Editing a minibinder against a BrnT family toxin

This site on a bacterial BrnT family toxin posed a mixed chemical problem. A binder had to satisfy the backbone of an exposed strand, cover greasy side chains on either side of it, and accommodate the charged residues scattered among them.

Target sequence: MNERLPKDPLESCVGFEWDEWNAKKNWDRHAVTPEEAEDVFFNDPLIVRSESPSKGREKRYWALGQTSNGRRLFVVFTVRRKLVRVISVRDQNRRENEAYSRYEEKNP

Starting minibinder, 83 residues: QDPYFPIPYPGDSDLSGSSRRILFLLIRRRPVNGRDRYYFEIFLEEGGEVRRIRASDEEFSSRRDVFDAAMRVLDRVAEALAQ

The binder's first strand paired with target L46 and V48. Its helix lay against target F41, F42, Y61 and F77, while its N-terminal loop reached target R49, W62 and the helix bearing Y103. Each trial edited the working design, meaning the best so far, and was compared with it. Nothing was measured: all structures and outcomes were computed.

Trial 1 made R63→V in the binder's helix, and in its presence predicted binding appeared enhanced. Arginine had lain against target F42, hydrogen-bonded to its backbone and formed a salt bridge with target D44. Valine kept only the F42 packing. Elsewhere, binder L23 gained a backbone hydrogen bond with target S50, and binder M71 left target V48. A compact hydrophobic group may have suited this spot better than a long, flexible, charged one. The edit was carried forward.

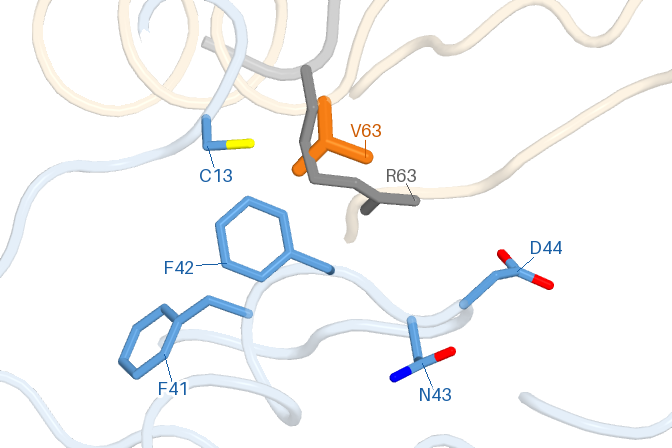
R63→V beside target F41, F42 and D44, with the old side chain gray, the new one orange and target residues blue. Here and below, any dashes link polar atoms that lie close in one sampled model; the text goes by what most predictions agree on, which may be fewer bonds.

Trial 2 made F5→E in the N-terminal loop, and the variant's predicted affinity fell sharply. Phenylalanine had rested on target R102, with its backbone hydrogen-bonded to target Y103. Glutamate held no lasting contact, the binder shifted, and its I7 and P8 lost some packing. A carboxylate is costly to strip of water, which may have loosened the loop despite the nearby arginine. The edit was dropped.

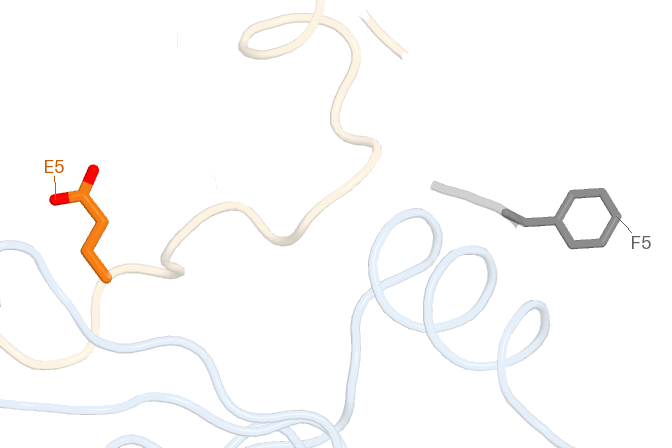
F5→E, with the old binder laid onto the new pose.

Trial 3 made I7→E in the same loop, and the computed effect on binding was strongly negative. Isoleucine had nestled against target I47 and Y103, its backbone bonding to target R49. The variant could not be placed reliably, so its contacts were unknown. Putting a charge against that hydrophobic surface was the likely cost, and isoleucine stayed.

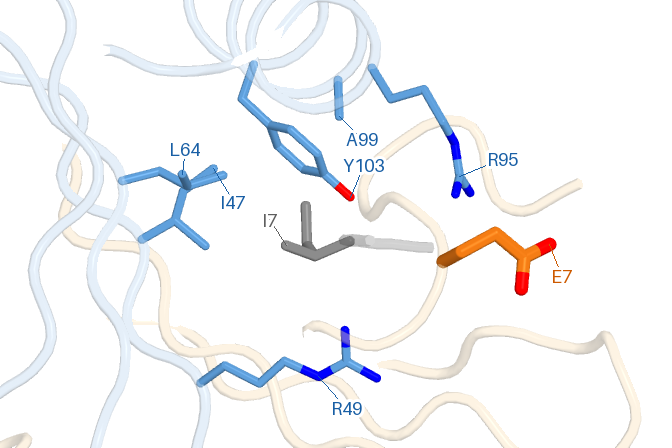
I7→E near target I47, R49 and Y103, with the variant laid onto the earlier pose.

Trial 4 made R28→M in the pairing strand, and my read of the prediction was a probable loss in affinity. Arginine had donated a hydrogen bond to the backbone of target Y103. Methionine, whose side chain cannot do that, touched target N107 instead, apparently a poor exchange. Arginine was retained.

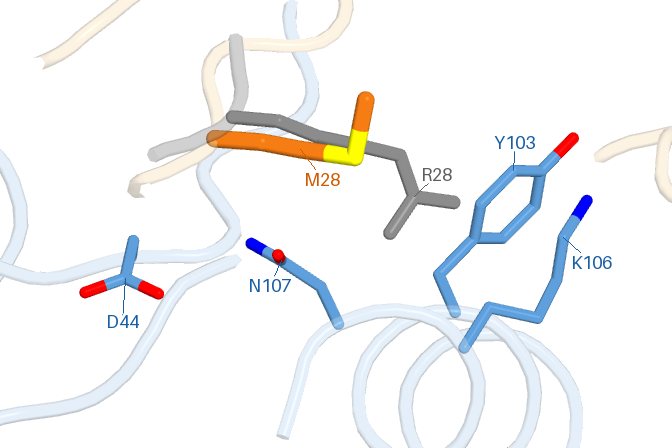
R28→M near target Y103 and N107.

Trial 5 combined L26→V in the strand with D68→N in the helix, and with both present, modelled binding appeared enhanced. Valine lay against target Y103 as leucine had, and neither residue at binder position 68 engaged the target steadily. Binder M71 regained target V48, while the backbone bonds from binder P8 to target R49 and binder L23 to target S50 disappeared. These contacts did not explain the gain. Valine's preference for strands or the removal of a negative charge might have helped, but neither edit was tested alone. Both entered the working design.

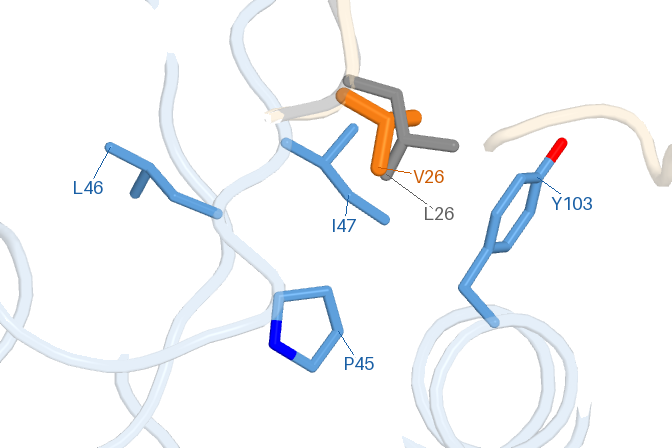
L26→V near target I47 and Y103.

Trial 6 made L25→F in the strand, and predicted affinity stayed about level. Both residues paired with target V48 through the backbone and leaned on its side chain. Binder F24 picked up target I47 while binder M71 lost V48, possibly an even trade. The edit was not kept.

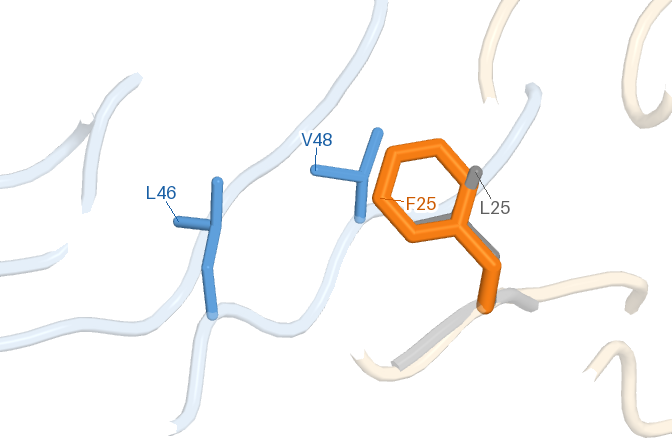
L25→F beside target L46 and V48.

Trial 7 made I27→V further along the strand, and its predicted effect was negative. Backbone pairing and packing with target L46 both survived, but the binder moved and its I7 lost the backbone bond to target R49. Valine is one carbon smaller and perhaps filled the space less snugly. Isoleucine remained.

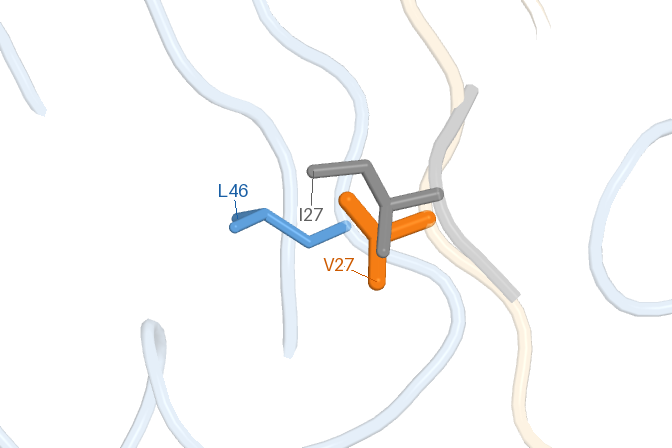
I27→V beside target L46.

Trial 8 paired F5→Q with Y9→F in the loop, and I read the prediction as probably no real difference. Glutamine gave up the ring's packing on target A99 and Y103, yet kept the R102 contact and the backbone bond to Y103. Binder F9 covered target R49 and W62 just as tyrosine had. Unless the edits offset each other, neither the ring at position 5 nor the hydroxyl at position 9 was essential, and glutamate's charge was the likelier trouble in trial 2. Neither edit was adopted.

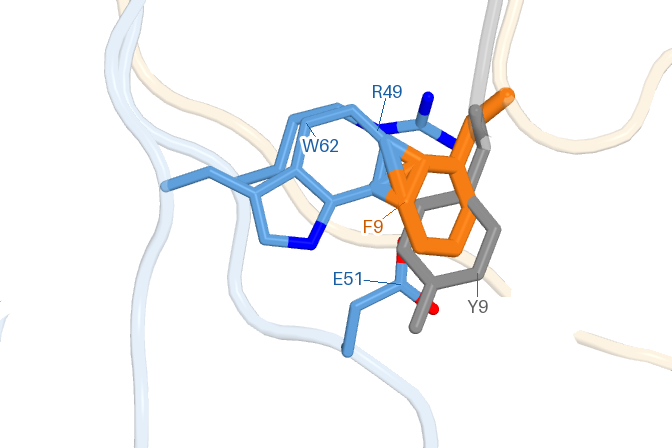
Y9→F near target R49 and W62.

Trial 9 made R64→S in the helix, and computed binding appeared essentially unaffected. Arginine had rested on target C13. Serine kept that contact, hydrogen-bonded to the C13 backbone and touched target V14. The added bond may merely have replaced one to water. The working design stood.

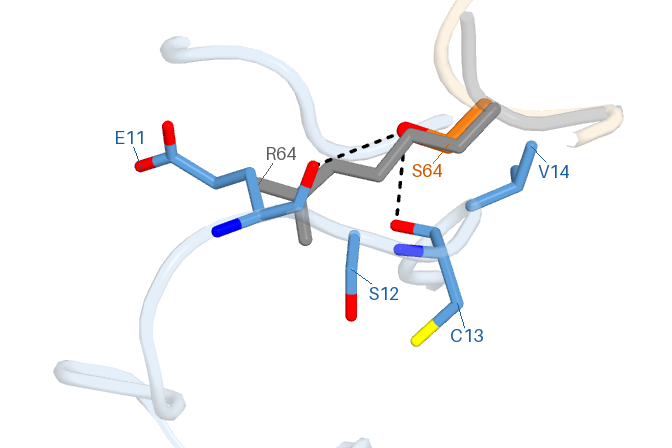
R64→S near target C13 and V14.

Trial 10 combined I7→H in the loop with D75→N in the helix, and predicted affinity fell steeply. Histidine lost isoleucine's hold on target I47, R49 and Y103, and the binder repositioned. Asparagine hydrogen-bonded to target K59 and Y61, but lacked aspartate's salt bridge to K59 and its packing on Y61. The result echoed trial 3 in suggesting that position 7 needed a hydrophobic residue, although either edit could have contributed. Both were discarded.

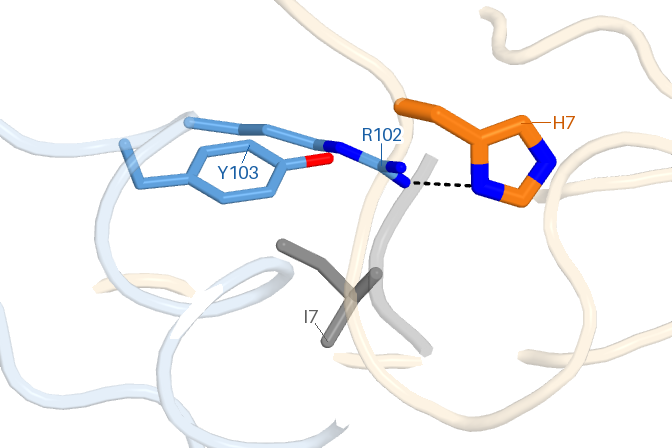
I7→H near target R102 and Y103, with the old binder laid onto the new pose.

Trial 11 joined P8→A in the loop with M71→S in the helix, and the modelled effect was severely negative. Proline had sat against target R95 and E96, and methionine against target V48, Y61 and F77. No dependable binding arrangement emerged. A floppier loop, an underfilled hydrophobic patch or both could have been responsible, and neither edit was kept.

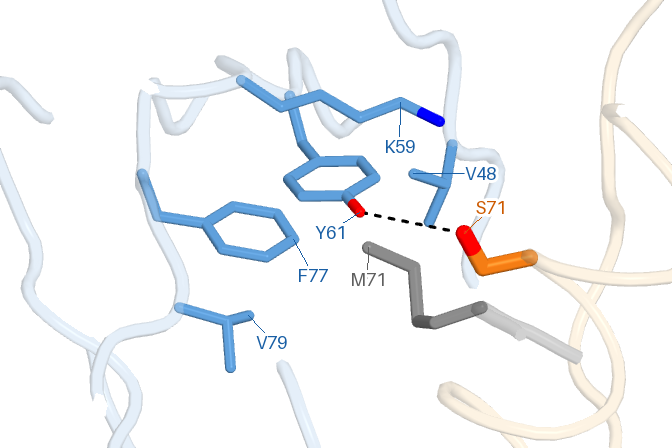
M71→S near target V48, Y61 and F77.

Trial 12 made A78→E in the helix, and my reading was probably no real change in predicted affinity. Alanine had only grazed target K59, whereas glutamate formed a salt bridge with it and a hydrogen bond with target S50. Such bonds often barely repay the cost of displacing water and ordering a side chain. Alanine stayed.

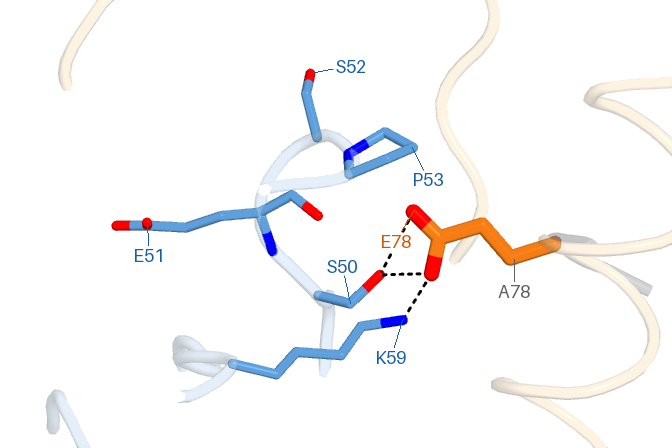
A78→E near target S50 and K59.

Trial 13 combined L25→F with D65→A in the helix, and predicted binding appeared little affected. Phenylalanine again preserved leucine's contacts with target V48, and binder position 65 had no stable partner before or after. Since L25→F alone had been neutral, the aspartate seemed to matter little. Neither edit was carried forward.

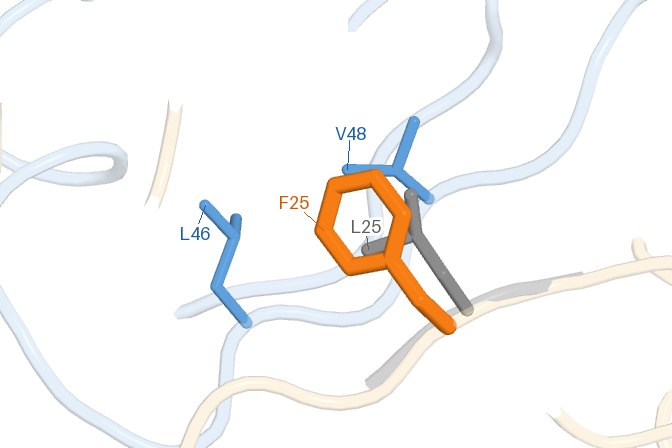
L25→F beside target L46 and V48.

Trial 14 paired P3→W in the loop with R28→W in the strand, and computed affinity fell a long way. Binder position 3 remained without a steady contact. Binder W28 spread over target P45, Y103 and K106, but lost arginine's bond to the Y103 backbone. As with methionine, packing seemingly failed to replace that bond, though P3→W may have shared the blame. Both were dropped.

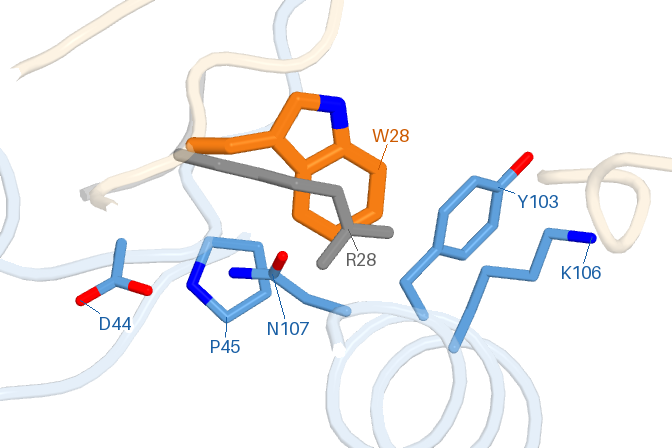
R28→W near target P45, Y103 and K106.

Trial 15 made V63→Y and R64→Y together in the helix, and the predicted effect was negative. Valine had touched target V14 and F42; binder Y63 lay against target F41, F42 and N43 and bonded to the backbone of N43 and D44. Binder Y64 added target V14 and F42 to arginine's C13 contact. Meanwhile, binder I7 lost its bond to target R49. The richer local contacts did not explain the loss, though adjacent bulky rings may have strained the fit. The pair was rejected.

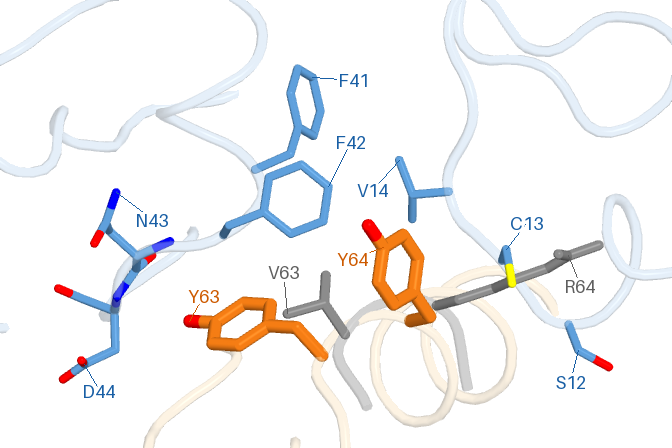
V63→Y and R64→Y near target C13, V14, F42 and N43.

Trial 16 combined D12→Q in the loop with L25→M in the strand, and I took the prediction to mean probably no real difference. Glutamine forfeited aspartate's salt bridge with target R49. Methionine maintained leucine's pairing and packing with target V48, although binder M71 lost that residue. The salt bridge seemed dispensable in this combination, and the working design was unchanged.

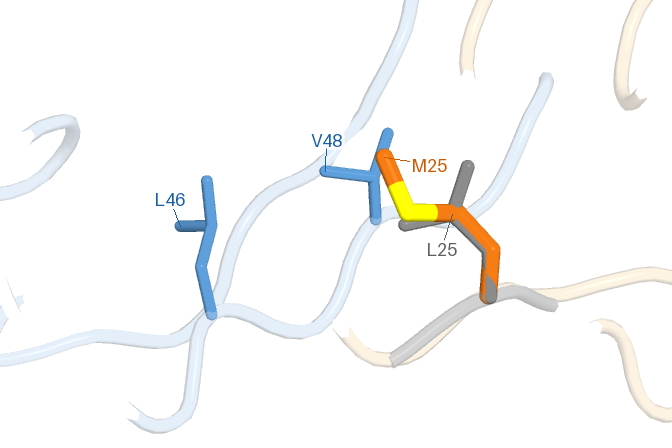
L25→M beside target L46 and V48.

Trial 17 paired P10→D in the loop with R28→F in the strand, and modelled binding appeared greatly diminished. Aspartate exchanged proline's packing on target F74 for a salt bridge with target R49. Phenylalanine leaned on target Y103 without arginine's backbone bond. The binder shifted, its I7 losing the bond to R49 and its Y9 leaving target W62. Either a disturbed loop or the missing arginine could have explained this, and neither edit was kept.

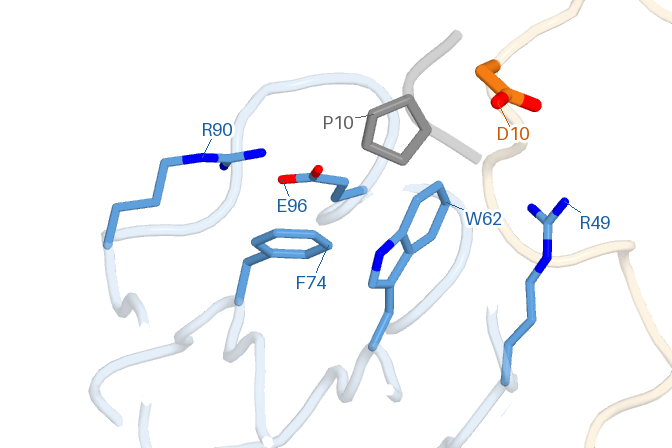
P10→D near target R49, W62 and F74.

The best design overall came from trial 5 and carried L26→V, R63→V and D68→N. Its predicted binding was far better than that of the start, and its interface was modelled with confidence.

Final sequence: QDPYFPIPYPGDSDLSGSSRRILFLVIRRRPVNGRDRYYFEIFLEEGGEVRRIRASDEEFSSVRDVFNAAMRVLDRVAEALAQ

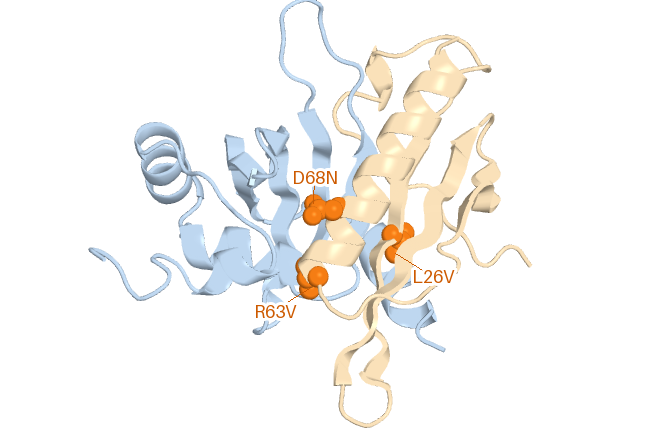
The final complex, with the target pale blue, the binder pale orange and side chains that differ from the start as orange spheres.

The predictions favored a binder strand paired through positions 25 and 27 with target V48 and L46. Position 25 accepted leucine, phenylalanine or methionine, while 27 preferred isoleucine to valine. Position 28 favored arginine, bonded to the target Y103 backbone, over the hydrophobic replacements tried. In the loop, the models favored hydrophobic isoleucine at 7 against target I47 and Y103, and phenylalanine or uncharged glutamine at 5. In the helix, they favored compact valine at 63 against target F42.

The best model also had binder F67 and M71 covering the patch around target F77, D75 paired with target K59, and P8, Y9 and P10 lying over target R95, W62 and F74, though none of these was tested alone. The predictions argued against glutamate at binder positions 5 or 7, paired tyrosines at 63 and 64, and assuming that an extra salt bridge or a larger contact surface would improve binding.